# Editing a nanobody against the trigger factor FKBP-type domain

The target is the FKBP-type PPIase domain of *Rhodospirillum rubrum* trigger factor.

Target sequence: GDLVVIDFIGKLDGEAFEGGSAEAYDLELGSNSFIPGFEDQLIGATAGEARTVTVSFPEDYPAAHLAGKETVFDVTVKEVKQAVVP

Starting nanobody, numbered sequentially along the chain: QVQLVESGGGLVQPRGSLRLSCAASGFISKIDYMSWYRQAPGKEREMVSTIEMSDGSTNYSDSVKGRFTISRDNAKNTVYLHMNSLKPEDTAVYYCNAMSLLQWPWGQGTQVTVSS

This is the structural model for those sequences.
């Protein structure tokens, strides 16, 4: 999948939460390394695009304050890159 | 960029020992749990052992309890699986998994083969 460089801020009930934000993070779409549903919502994004990504934590998630909760990520796609192998 | 790299698999005689390692890098936030799973041919992937990275609490499946030990090195973001008293039924691909807040990656797996 495409490699995207993103900024994002995750919010629970409108408040940013610790560990839910990153700047200039390199993410390979389709790597399945992020919580389910996150990468899928960035498929087809173009550089400079803003997207709202919505993710629900599983009900049995170990962090009780997030278990079963819906969170919203404000994502800015800074770059879309494809890995180039010489 | 999140990555889990397993190592230490191989061919071993029954009643032998192996030590698997899984090194983590590229996580945005603190890793909460690291786990070992295994999958034998024709079977479903099953949990082997889990460790809480903050306090070192461990869990083991009944099939490995008393024979396998999971441990951690938080400075290296690495976990180990010491496997003792190995049996042919322990033959499987062993996968590392980690859970942080947003990132739940799997490793590529390392083959453990216990000769029959």
């Amino acid at each position: 999948g495409d490699l995207v460089v993103i900024d994002f801020i995750g919010k629970l009930d409108g408040e940013a939460f610790e560990g839910g934000s990153a700047e200039a993070y390199d993410l390979e779409l389709g790597s399945n390394s992020f919580i389910p549903g996150f990468e899928d919502q960035l498929i087809g994004a173009t550089a400079g695009e803003a997207r709202t990504v919505t993710v629900s934590f599983p009900e049995d998630y170990p962090a009780a304050h997030l278990a079963g909760k819906e969170t919203v990520f404000d994502v800015t796609v800074k770059e879309v890159k494809q890995a180039v192998v010489p | 960029q999140v990555q889990l790299v397993e190592s230490g698999g191989g061919l071993v005689q029954p009643r032998g020992s192996l030590r698997l390692s899984c090194a983590a890098s590229g996580f945005i936030s603190k890793i909460d749990y690291m786990s070992w799973y295994r999958q034998a041919p024709g079977k479903e992937r099953e949990m082997v052992s889990t460790i809480e990275m903050s306090d070192g609490s461990t869990n083991y499946s009944d099939s490995v309890k008393g024979r396998f030990t999971i441990s951690r090195d938080n400075a290296k973001n690495t976990v180990y699986l010491h496997m003792n008293s190995l049996k042919p039924e322990d033959t499987a691909v062993y996968y590392c998994n980690a859970m942080s807040l947003l990132q739940w990656p799997w490793g590529q797996g390392t083959q453990v083969t216990v000769s029959s």

All structures and effects described here were computed, and none was measured.

## Aspartate 32 to glutamate, methionine 99 to alanine

Carrying aspartate 32 to glutamate in CDR1 and methionine 99 to alanine in CDR3, the binder was predicted to hold the target far more strongly than before. Neither residue at 32 made a lasting contact, while Ala99 kept target Tyr61 but let go of Pro62. The nanobody resettled, loosening CDR1 contacts around target Tyr25 and bringing its framework Tyr37 against target Asp60. The smaller side chain may have allowed this, though neither edit was tried alone. Both were carried forward.

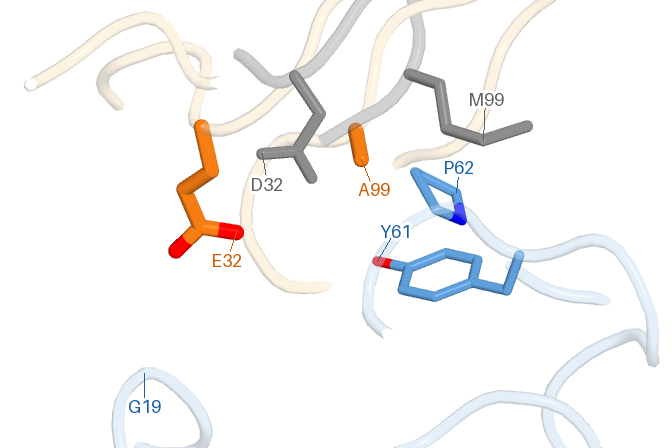
Methionine 99 to alanine and aspartate 32 to glutamate, with old side chains gray, new ones orange, and target Gly19, Tyr61 and Pro62 blue. Throughout, dashed lines are the polar contacts of just the one model drawn; a bond that most other predictions lack is treated as absent in the text.

## Tyrosine 33 to glutamine

With tyrosine 33 to glutamine in CDR1, predicted binding was far poorer. The ring had rested on target Pro62 and Ala63, whereas glutamine reached only Pro62. The binder moved, and its Tyr37 and Arg45 lost their hydrogen bond and salt bridge to target Asp60, suggesting that the tyrosine braced this whole edge.

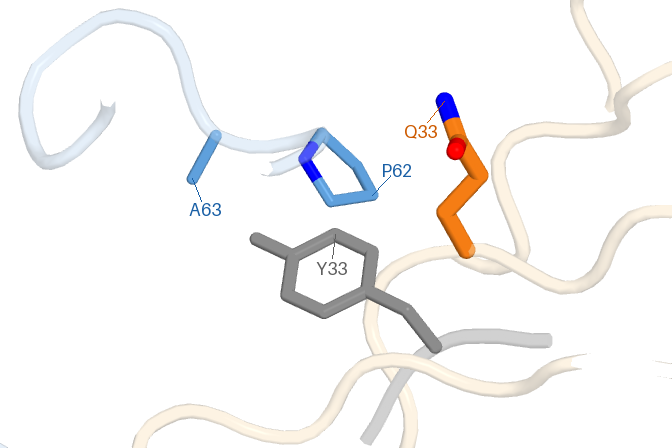
Tyrosine 33 to glutamine, with target Pro62 and Ala63.

## Tyrosine 33 to tryptophan, leucine 102 to tryptophan

Following tyrosine 33 to tryptophan and leucine 102 to tryptophan, the modelled complex was much less stable. In CDR3, Leu102 had occupied a pocket of target Phe8, Phe34, Phe38 and Phe73; tryptophan traded Phe38 for Phe17 and Gly20. Trp33 missed target Ala63, and the links to Asp60 broke again as the binder moved. Either bulky ring could have been responsible.

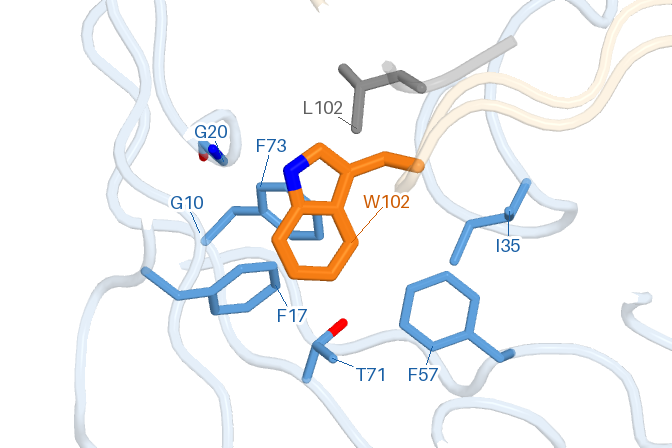
Leucine 102 to tryptophan, with target Phe17, Gly20, Ile35 and Phe73.

## Serine 35 to isoleucine, leucine 101 to glutamine

Carrying serine 35 to isoleucine and leucine 101 to glutamine, the binder had a far weaker predicted interaction than the best design so far. Its Ile35 met target Pro62, which serine had only grazed. Gln101 gave up leucine's contacts with target Phe8 and Tyr25 for Gly19 and a backbone hydrogen bond to Tyr61. Losing hydrophobic contact or crowding Pro62 might each explain the drop.

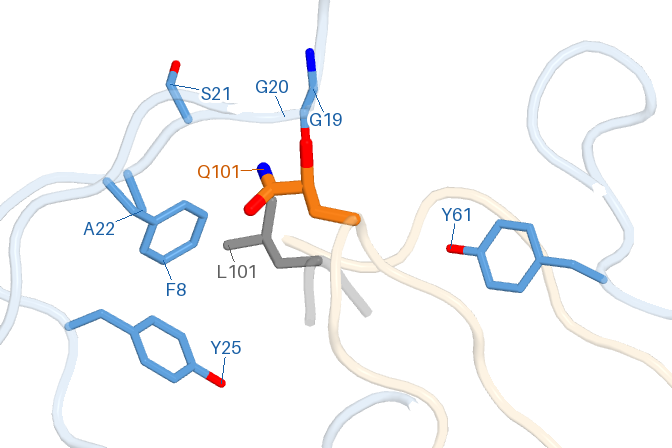
Leucine 101 to glutamine, with target Phe8, Gly19, Tyr25 and Tyr61.

## Leucine 101 to glycine, glutamine 103 to arginine

With leucine 101 to glycine and glutamine 103 to arginine, binding was predicted to be better. Gly101 also left target Phe8 and Tyr25, and its backbone bonded to Tyr61. Arg103 kept target Phe34 and covered Tyr25, as suits a long side chain whose flat, charged tip favors aromatic rings. Binder Leu102 gained a backbone bond to target Gly19, although binder Glu32 came near the like-charged target Glu18. The pair, whose effects could not be separated, entered the best design so far.

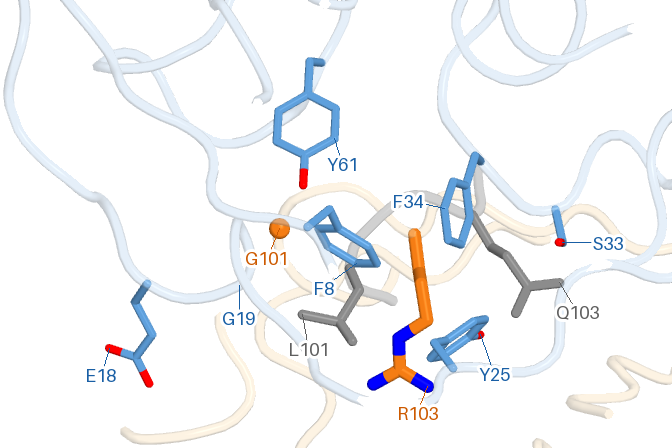
Leucine 101 to glycine and glutamine 103 to arginine, with target Gly19, Tyr25, Phe34 and Tyr61.

## Alanine 99 to glutamate, glycine 101 to leucine

Following alanine 99 to glutamate and glycine 101 to leucine, the complex was computed to be far less stable. Glu99 added a hydrogen bond to target Tyr61, and Leu101 touched Gly19 and Tyr25. However, the backbone bonds from binder 101 to Tyr61 and from 102 to Gly19 disappeared. The larger side chains may have kept the loop from seating closely.

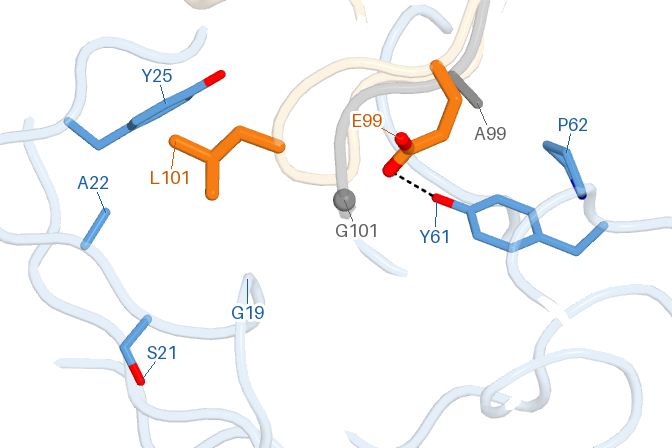
Glycine 101 to leucine and alanine 99 to glutamate, with target Gly19, Tyr25, Tyr61 and Pro62, the old binder laid onto the new pose.

## Glycine 101 to asparagine

Carrying glycine 101 to asparagine, the binder was predicted to bind far more weakly. Asparagine hydrogen-bonded to the backbone of target Gly19 and Ser21 and touched Tyr25, yet the same two backbone bonds were lost. This single edit suggested that the loop now depended on glycine's small size or conformational freedom.

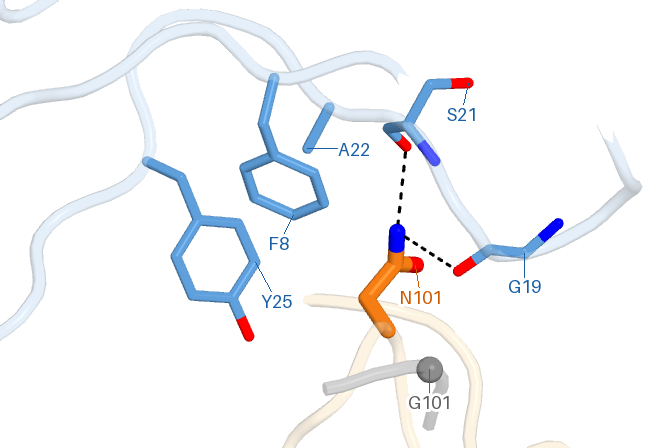
Glycine 101 to asparagine, with target Gly19, Ser21 and Tyr25, the old binder laid onto the new pose.

## Tryptophan 104 to glutamate

With tryptophan 104 to glutamate, expected binding was far poorer. The tryptophan had lain against target Pro36, Pro58, Asp60 and Tyr61, its backbone bonded to Ser33. The mutant could not be placed reliably, so its contacts were unknown. A carboxylate would presumably be a poor substitute among those rings and beside an aspartate.

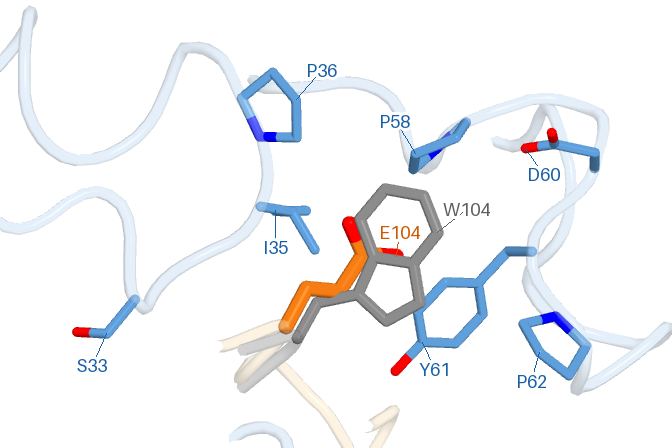
Tryptophan 104 to glutamate, with target Ser33, Pro36, Pro58, Asp60 and Tyr61.

## Glycine 101 to glutamate, leucine 102 to aspartate

Following glycine 101 to glutamate and leucine 102 to aspartate, predicted stability fell sharply, and no trustworthy binding geometry emerged. Burying aspartate among the target's phenylalanines would probably be costly, but the glycine was lost too, so the cause remained uncertain.

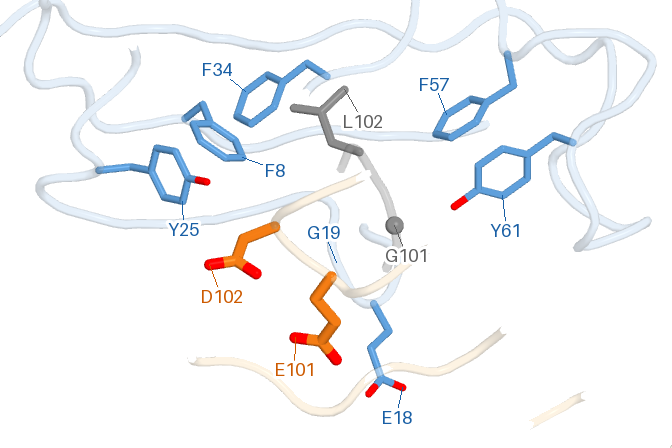
Leucine 102 to aspartate and glycine 101 to glutamate, laid onto the earlier design's pose, with target Phe8, Glu18, Phe34 and Tyr61.

## Tyrosine 33 to serine, arginine 103 to leucine

Carrying tyrosine 33 to serine and arginine 103 to leucine, the binder formed a much weaker modelled interaction. Ser33 lost target Ala63 and hardly reached Pro62, while Leu103 kept target Phe34 but not Tyr25. Binder Tyr37 also stopped resting against target Asp60. Both edits reduced coverage of the target, and either could have mattered.

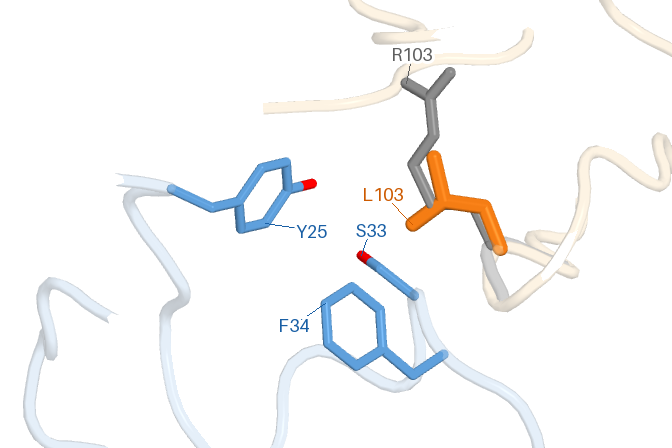
Arginine 103 to leucine, with target Tyr25, Ser33 and Phe34.

## Leucine 102 to phenylalanine

With leucine 102 to phenylalanine, binding was predicted to be poorer. The ring stayed in the pocket and reached target Gly20 and Phe57, but lost Phe38 and the backbone bond to Gly19. An aromatic pocket did not seem to call for an aromatic partner.

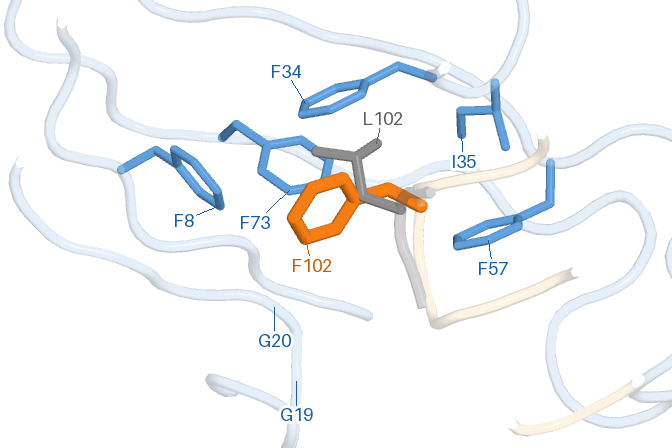
Leucine 102 to phenylalanine, with target Phe8, Gly20, Phe34, Phe57 and Phe73.

## Alanine 99 to proline, serine 100 to proline

Following alanine 99 to proline and serine 100 to proline, the computed complex was far less stable, with no dependable placement of the binder. Ala99 had touched target Tyr61 and Pro62, and Ser100 had only brushed Gly19 and Tyr61. Consecutive prolines may have forced CDR3 into an unsuitable shape.

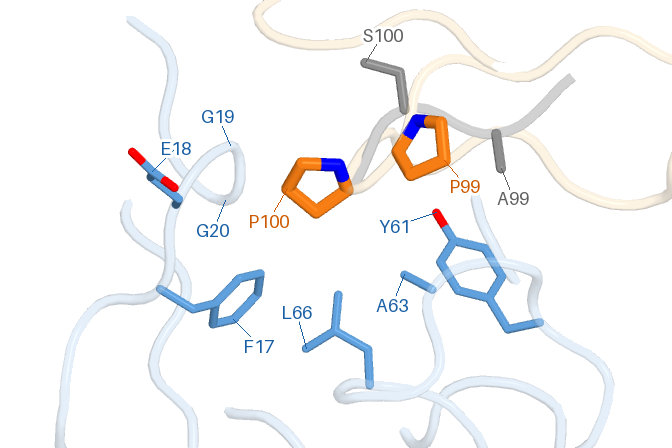
Serine 100 to proline and alanine 99 to proline, with target Gly19, Tyr61 and Ala63.

## Tyrosine 33 to serine, threonine 50 to isoleucine

Carrying tyrosine 33 to serine and, in CDR2, threonine 50 to isoleucine, the binder had a far weaker predicted grip. Both original residues had leaned on target Pro62, and both replacements scarcely met it. As in every mutant lacking binder Tyr33, contact with target Ala63 went, and Tyr37 no longer lay against Asp60. That pattern implicated position 33 without clearing the isoleucine.

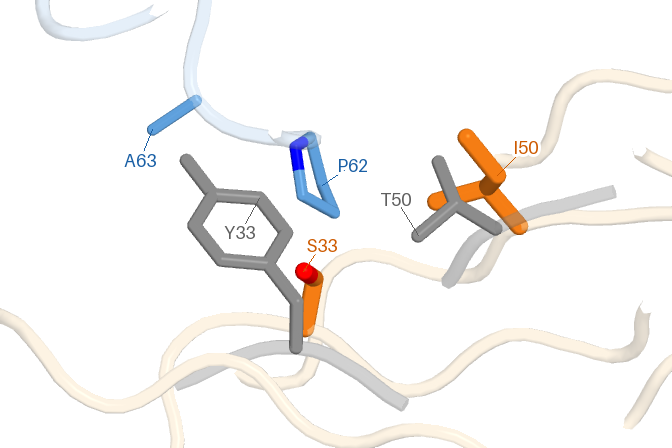
Tyrosine 33 to serine and threonine 50 to isoleucine, with target Pro62 and Ala63.

## Leucine 102 to tryptophan

With leucine 102 to tryptophan alone, predicted binding was poorer. The indole kept the four pocket phenylalanines and extended to target Tyr25 and Leu27, but lost side-chain contact with Ile35 and the bond to Gly19. As with phenylalanine, the extra bulk seemed to fit less well.

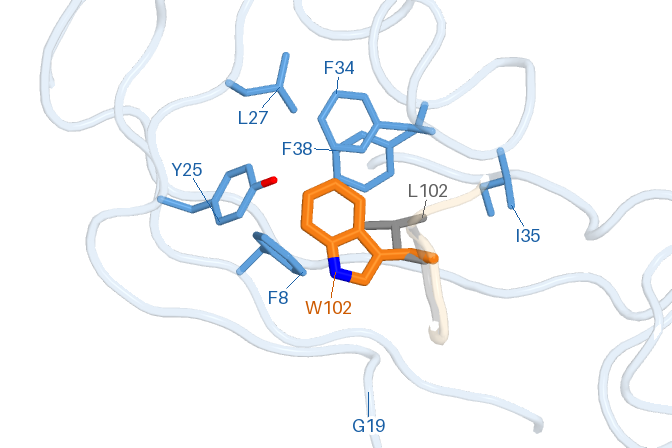
Leucine 102 to tryptophan, with target Phe8, Tyr25, Leu27, Phe34 and Phe38.

## Leucine 102 to proline

Following leucine 102 to proline, the complex was predicted to be more stable, and the edit was kept. Proline preserved leucine's pocket contacts and backbone bond to target Ile35, and binder Pro105 gained contact with target Ser33. Lacking an amide hydrogen, it too lost the Gly19 bond, so that loss alone was unlikely to explain the aromatic mutants. Its compact ring probably filled the pocket while stiffening the loop.

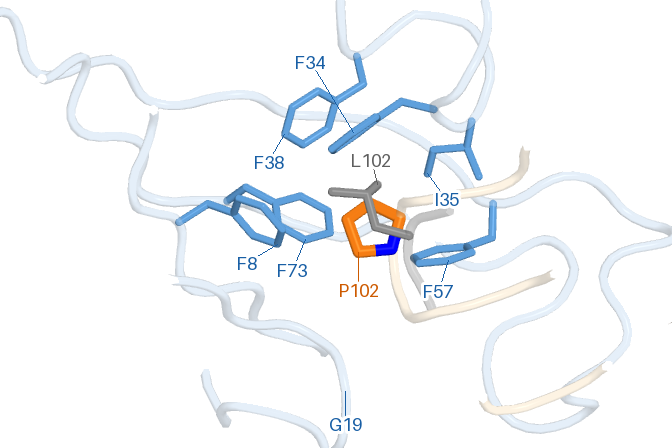
Leucine 102 to proline, with target Phe8, Phe34, Ile35, Phe38 and Phe73.

## Serine 29 to aspartate

Carrying serine 29 to aspartate, the binder roughly matched the best design so far in predicted strength. Neither residue at this CDR1 position made a persistent contact with the target, and the edit was not kept.

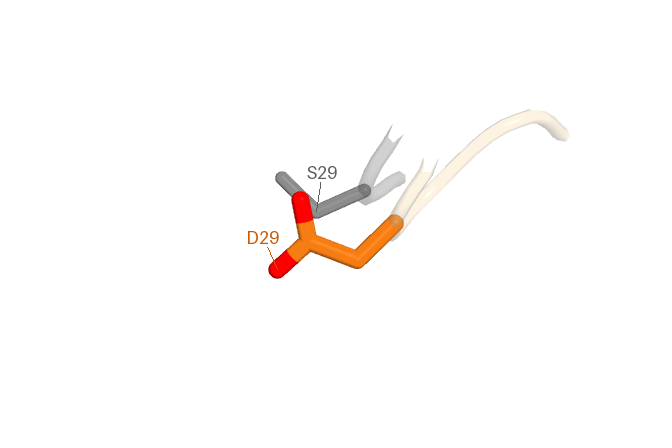
Serine 29 to aspartate, with no target residue near enough to be drawn.

## What this target wants from a binder

The best design overall carried Glu32, Ala99, Gly101, Pro102 and Arg103. It had a confidently modelled interface and was predicted to bind far better than the starting nanobody.

Final sequence: QVQLVESGGGLVQPRGSLRLSCAASGFISKIEYMSWYRQAPGKEREMVSTIEMSDGSTNYSDSVKGRFTISRDNAKNTVYLHMNSLKPEDTAVYYCNAASGPRWPWGQGTQVTVSS

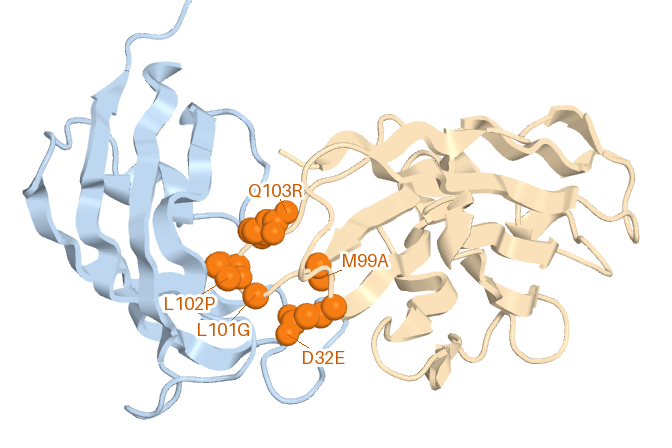
The final complex, target pale blue and binder pale orange, with side chains that differ from the start as orange spheres.

The predictions favored a compact, nonpolar residue at binder position 102, ideally proline, set among target Phe8, Phe34, Phe38 and Phe73 and backbone-bonded to Ile35. They also favored tryptophan at 104 against target Pro36, Pro58 and Tyr61, and glycine at 101 with its backbone bonded to Tyr61. Alanine at 99 beside Tyr61 and arginine at 103 over Tyr25 and Phe34 suited the interface, though neither was tested alone. At the edge, the models preferred binder Tyr33 on target Pro62 and Ala63, with framework Tyr37 and Arg45 holding Asp60.

The predictions argued against replacing Tyr33, putting aromatic rings at 102, adding a side chain at 101 in this loop, or placing prolines at both 99 and 100. Every mutant with a new acidic residue in CDR3 fared much worse, and extra contacts seldom helped when the loop's fit appeared to suffer.